# Fitting a nanobody to an IDEAL domain-containing protein

On one face of an IDEAL domain-containing protein from Bacillaceae, a helix lies beside several strands and a short loop, presenting a mix of aromatic, aliphatic and charged side chains. This is the surface covered by the nanobody described here.

Target sequence: MLHSYFAVVHPSTLEARYFKNTKVNKLTLHEGDHLHITDQGFYKNGEGWFILTYINEITHVYMSFADIDSYIEKKLLMNAADIEMKASLWQKQIDQALSERNREWFTFVSRKLASLKLANW

Starting nanobody: QVQLQESGGGLVQAGGSLRLSCAASGSIIRFSEMDWDRQAPGKQRELVATIFIIGIRMYADSVKGRFTISRDNAKNTVYLQMNSLKPEDTAVYYCNAQRFLGGGGSYQYWGQGTQVTVSS

Here is the predicted structure of the unmutated complex.
């Protein structure tokens, strides 16, 4: 089975389109939101694919794939394996920042790692 | 500018199989989705199968379990394996591809089509 689990790693919000009640609507995704993008969906002429997506395993919507794809390409959504790899790299930079007593770099890297930990499964 | 060329169509008896190919004149690695559509005489074009850049695949209910879409980025080709063919599958099959640009724009490309005829 393909792994289609992503998390929002962007520190502010993202807008995504979804289809409900015969029209296109918009919702807001927040840092740390988890998306499970399924293989169920439909094509709407003029609007493209809307894919059944579970948000935080609680809510489900038919979310625009054009929006999902754009955010993945921009690295604003990341899959679980990429999140774990990047968190490991940031943890190493925290250790280096502590060793060098670089307060500004430590603060910056700590915020980045906290963001990824919010997105972690 | 990318051009798409379908091949592999033909005449086949019900229950048989065909494999359609859609060869691109350029790299397909950045296309967000690639689709197979079909149009039977007197009917509107319908979506048959889609493969997304993230590997998710989708199928029309009428072909689920019988058709398989796949892509080979090294060969810049998308395939449609059609098994257990029925007379209702008779149509011209079209390949198309899209790349979403963000901000609402996209590039979309269509092939010229290949005829599939399934005899009873």

A script chose the replacements, building each mutant on the best design so far. All structures and effects are computed predictions, untested by experiment. Residues are numbered sequentially along each chain, without an antibody numbering scheme.

## G55W/R57K

Predicted affinity decreased with G55W/R57K, which added a bulky ring and exchanged one positive side chain for another in CDR2, the second of the nanobody's three binding loops. Neither this mutant nor the starting design could be placed reliably on the target, so contacts offered no explanation.

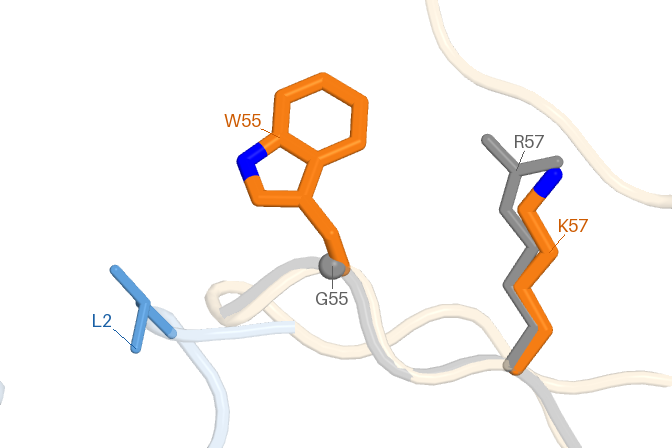
G55W/R57K near target Leu2, with old side chains in gray, new ones in orange and target residues in blue. Here and below, any dashes link polar atoms that lie close in one sampled model; the discussion ignores those that don't recur across predictions.

## F52W/I56F/G102K

F52W/I56F/G102K was also expected to be a weaker binder than the start. With larger aromatics in CDR2 and a new positive charge in CDR3, the nanobody's position remained uncertain.

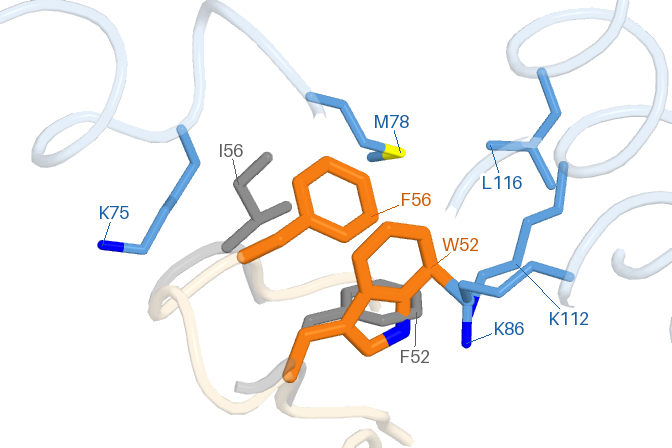
F52W and I56F, with the old binder overlaid on the new pose, near target Lys75, Met78, Lys86, Lys112 and Leu116.

## S32H/F52W/F100H

One replacement in each loop, S32H/F52W/F100H, was predicted to diminish binding. Again there was no dependable interface to interpret, and the starting design stayed.

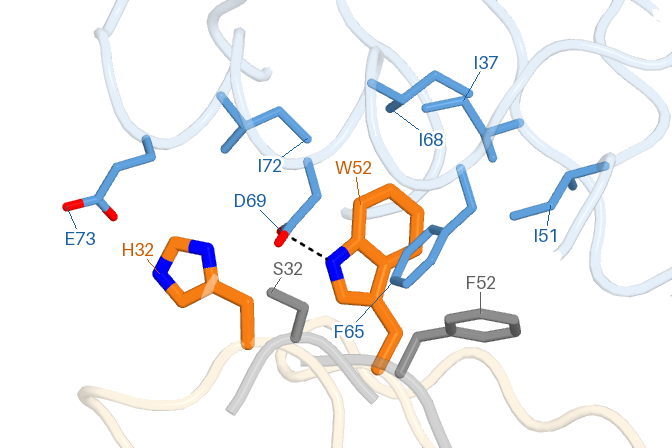
S32H and F52W with target residues including Ile51, Phe65 and Asp69.

## I53S/R99K/S106A

Predicted affinity increased with I53S/R99K/S106A, and a well-defined complex appeared. In CDR2, Ser53 hydrogen-bonded to Asp69 on the target helix, something an isoleucine side chain cannot do. In CDR3, Lys99 formed a salt bridge with target Glu73, while Ala106 made no consistent contact.

A small hydroxyl and a positive charge plausibly suited these two acids, which lie about a helical turn apart, though no replacement could be credited alone. All three were carried forward.

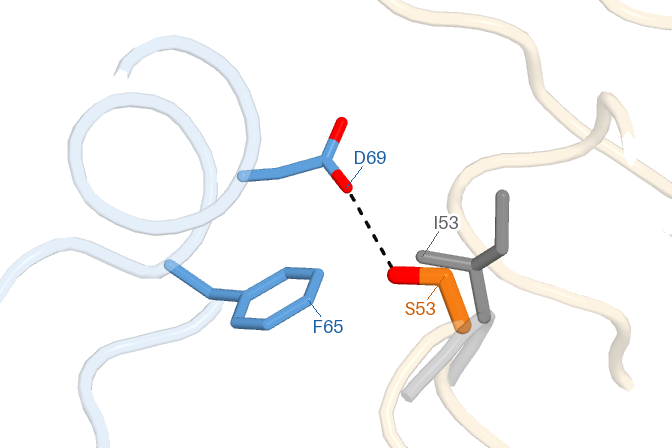
I53S beside target Phe65 and Asp69.

## S32G/K99R/F100L

S32G/K99R/F100L was expected to be a much weaker binder. Beforehand, the nanobody's Ser32 had hydrogen-bonded to target Asp69, its Lys99 had paired with Glu73, and its Phe100 had rested against Phe65, Ala66 and Asp69 on the same helix. The mutant had no clear placement. Glycine removed a hydroxyl, arginine reshaped the charged group and leucine gave up a flat ring, any of which could have contributed.

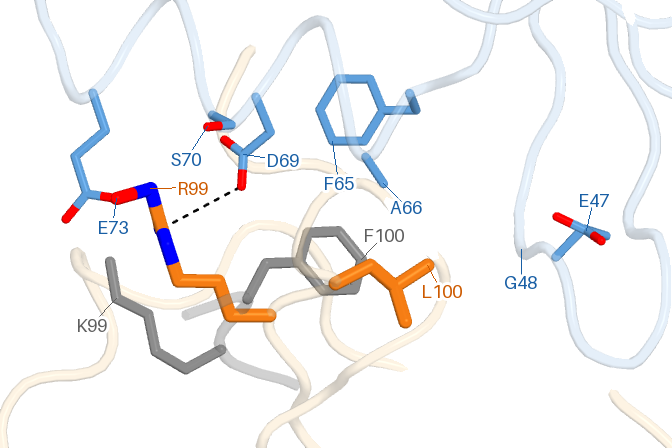
K99R and F100L with target residues including Phe65, Ala66, Asp69 and Glu73.

## S32H/I54H

Two histidines, S32H/I54H, were predicted to diminish binding sharply. The nanobody's Ile54 had nestled against target Phe6, Ile37 and Phe65, a hydrophobic patch that probably suited a polar ring less well. Histidine may also have been too large to reproduce the bond from binder Ser32 to target Asp69. The new complex was too uncertain to check either idea.

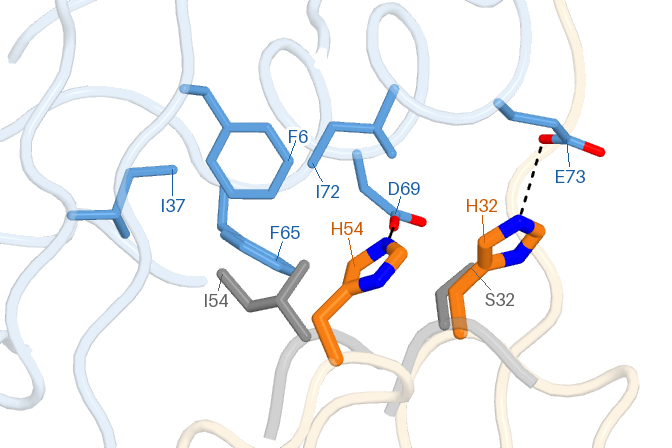
S32H/I54H with target residues including Phe6, Ile37, Phe65 and Asp69.

## S53L/I54R

With S53L/I54R, predicted affinity decreased greatly, and the binding arrangement became unclear. This pair reversed the polarity of two CDR2 neighbors. Leucine lacked the hydroxyl that had bonded to target Asp69, while arginine put a charge where isoleucine had met the hydrophobic patch. Both were plausible mismatches.

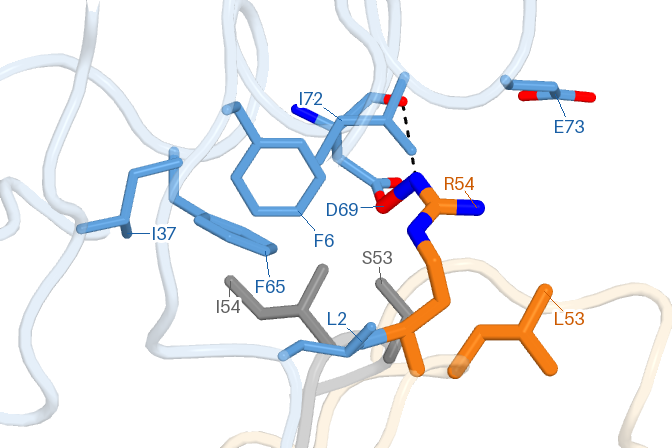
S53L/I54R amid target residues including Phe6, Ile37, Phe65 and Asp69.

## E33Q/M58F

E33Q/M58F was predicted to boost binding. In CDR2, Phe58 lay against target Asp39, Gln40, Gly41 and Trp49, as methionine had, but without methionine's contact with Ile51. In CDR1, Gln33 only grazed target Trp49, like the glutamate before it. Elsewhere, binder Leu47 lost contact with target Trp49, and binder Ile56 with target Thr38.

The contacts alone did not explain the gain. A rigid ring may have fitted better, or removing a negative charge may have helped near an acidic surface. Both replacements joined the best design so far.

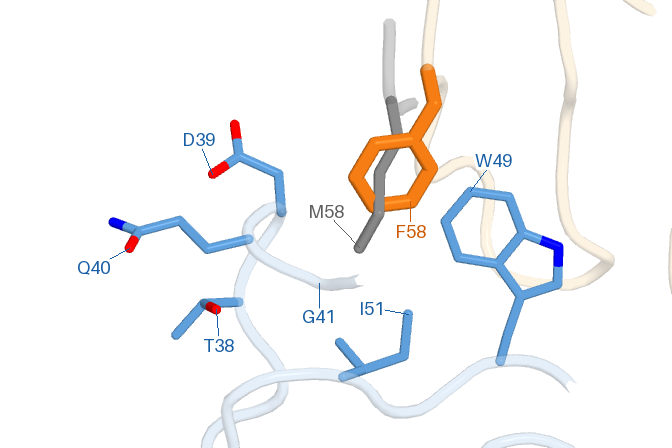
M58F with target Thr38, Asp39, Gln40, Gly41, Trp49 and Ile51.

## R30P/S53L

A large decrease in predicted affinity followed R30P/S53L. Arg30 in CDR1 had formed salt bridges with target Asp69 and Glu73, and binder Ser53 had also bonded to Asp69. Neither proline nor leucine could supply those interactions, which may be why the mutant found no settled position.

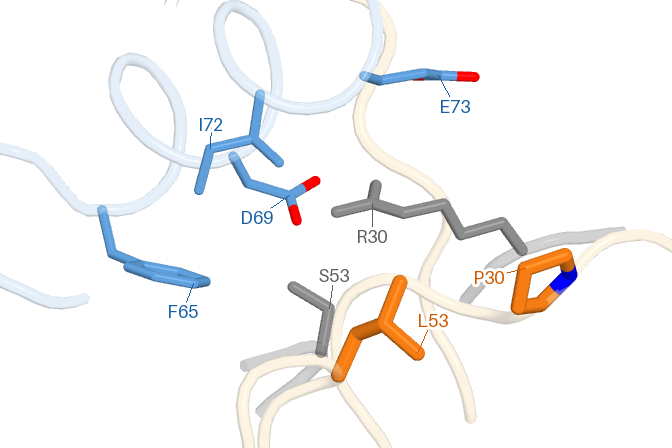
R30P/S53L near target Phe65, Asp69, Ile72 and Glu73.

## S32G/I54Q/F58L

The S32G/I54Q/F58L mutant was expected to be a far weaker binder, and its interface could not be modelled reliably. It removed a hydrogen-bond partner of target Asp69, made the residue facing the hydrophobic patch polar, and took away the ring beside target Gln40 and Trp49. The separate costs were unknown.

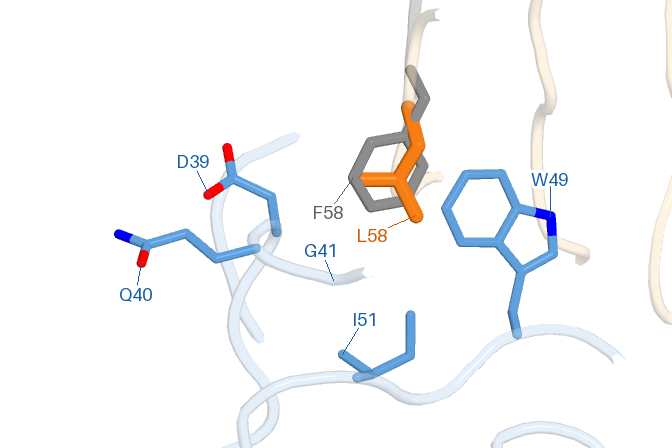
F58L beside target Asp39, Gln40, Gly41, Trp49 and Ile51.

## R30L/S53Y/F100W

R30L/S53Y/F100W was predicted to diminish binding greatly, leaving no trustworthy complex. Leucine could not keep the salt bridges of binder Arg30. Tyrosine retained a hydroxyl and tryptophan an aromatic face, but either may have been too large for the place that Ser53 or Phe100 had occupied against the target helix.

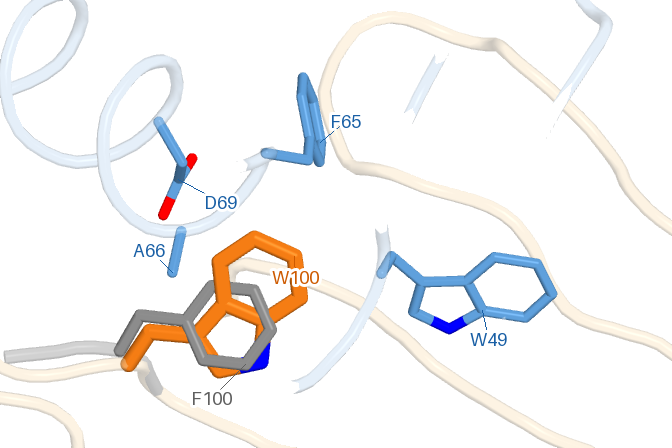
F100W with target Trp49, Phe65, Ala66 and Asp69.

## F52L/G102L

Predicted affinity increased greatly with F52L/G102L. In CDR3, Gly102 had merely brushed target Ser70, whereas Leu102 reached Tyr71 and Lys74 on that helix. In CDR2, Leu52 kept phenylalanine's contacts with target Ile51 and Phe65 but gave up Trp49, which binder Thr50 now touched.

Leu102 probably buried more surface against the tyrosine ring and the lysine's hydrocarbon stem, while the smaller Leu52 may have let its neighbors settle. Neither replacement was tried alone, and both were kept.

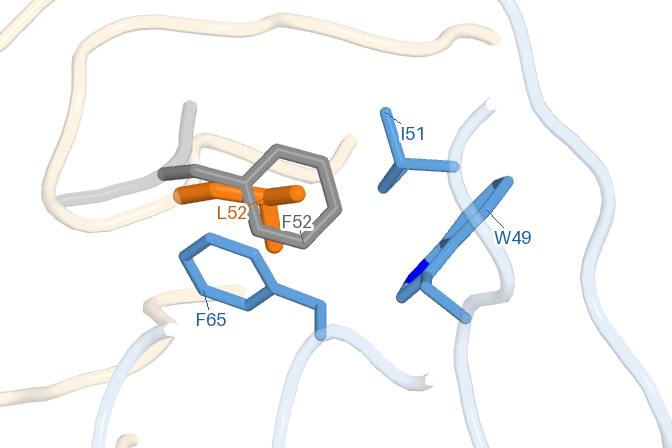
F52L beside target Trp49, Ile51 and Phe65.

## L52F/I56Y/F100N

L52F/I56Y/F100N was expected to be a much weaker binder, despite new contacts. Binder Phe52 regained target Trp49. Where binder Ile56 had touched Asp39, tyrosine also reached target Leu2, Ile37 and Thr38 and hydrogen-bonded to the Ile37 backbone.

However, binder Asn100 only skimmed target Phe65, Ala66 and Asp69, which phenylalanine had covered, and binder Phe58 lost target Gly41. Poorer packing on the helix may have outweighed the additions, though restoring Phe52 or adding Tyr56 could itself have been costly.

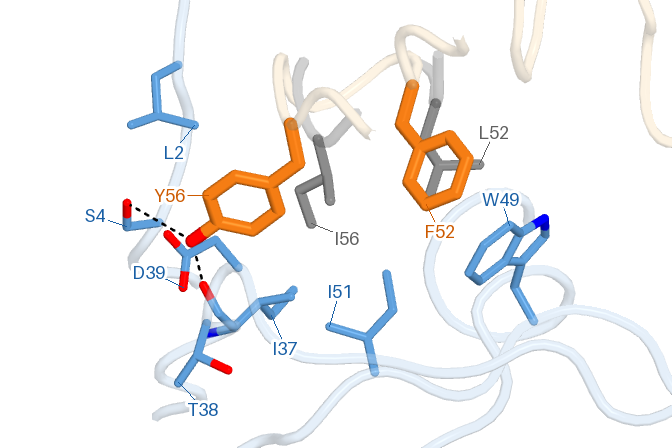
L52F and I56Y with target residues including Leu2, Ile37, Asp39 and Trp49.

## S32H/L52M/I56F

Predicted affinity decreased steeply with S32H/L52M/I56F. The replaced residues had bonded to target Asp69, leaned on Ile51 and Phe65, and touched Asp39, respectively. The new contacts could not be established. Every mutant that replaced binder Ser32 fared worse, hinting that its hydrogen bond mattered, although each carried other changes.

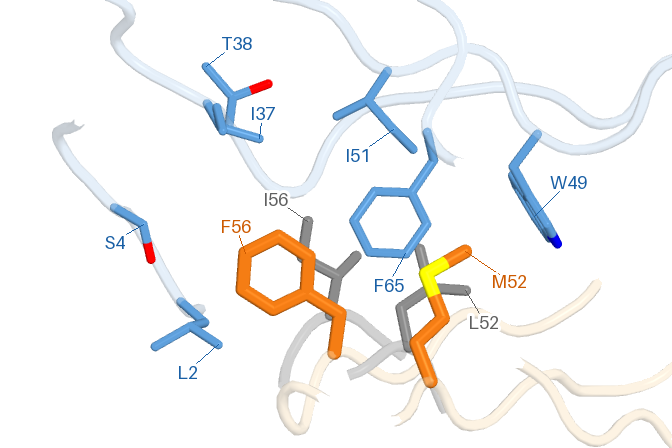
L52M and I56F with target residues including Ile37, Trp49, Ile51 and Phe65.

## R30G/T50S/F100L

R30G/T50S/F100L was predicted to diminish binding substantially. Binder Ser50 stayed against target Trp49 and added a hydrogen bond to it. But Gly30 lost arginine's salt bridge with target Asp69 and its packing against Glu73, and binder Leu100 kept target Phe65 and Ala66 but not Asp69. The nanobody's unchanged Leu102 also left target Tyr71 and Lys74. One new hydrogen bond apparently could not offset a looser hold along the helix.

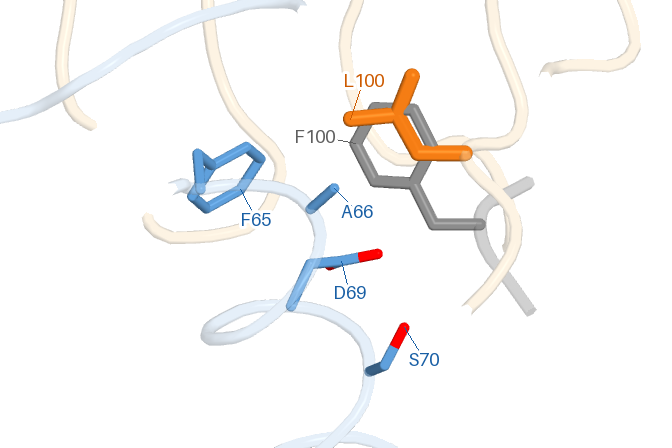
F100L beside target Phe65, Ala66, Asp69 and Ser70.

## What this target wants from a binder

The best design overall combined E33Q/F52L/I53S/M58F/R99K/G102L/S106A and was expected to be a far stronger binder than the start.

Its sequence: QVQLQESGGGLVQAGGSLRLSCAASGSIIRFSQMDWDRQAPGKQRELVATILSIGIRFYADSVKGRFTISRDNAKNTVYLQMNSLKPEDTAVYYCNAQKFLLGGGAYQYWGQGTQVTVSS

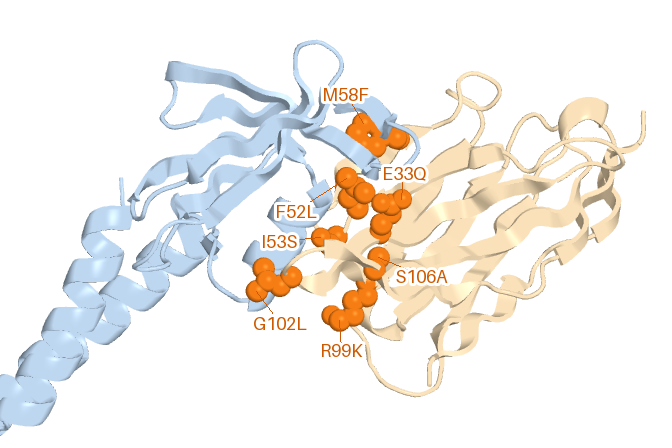
The whole complex, with the target in pale blue, the nanobody in pale orange and side chains that differ from the start as orange spheres.

Along the acidic side of the target helix, the predictions favored positive charges and small hydroxyls: binder Arg30, Ser32 and Ser53 around Asp69, and binder Lys99 opposite Glu73.

Around that polar center they favored hydrophobic packing. Binder Ile54 met target Phe6, Ile37 and Phe65, binder Leu52 met Ile51 and Phe65, and binder Leu102 extended the interface to Tyr71 and Lys74. Phenylalanine suited binder position 100, over target Phe65, Ala66 and Asp69, and position 58, which ended up against target Gln40, Gly41, Trp49 and Ile51. Binder Thr50 also lay against Trp49.

Because replacements always came in groups, these individual preferences remain inferences. The predictions argued against removing or enlarging the partners of target Asp69, putting polar residues at binder position 54, replacing binder Phe100, or gaining contacts elsewhere at the expense of the helix.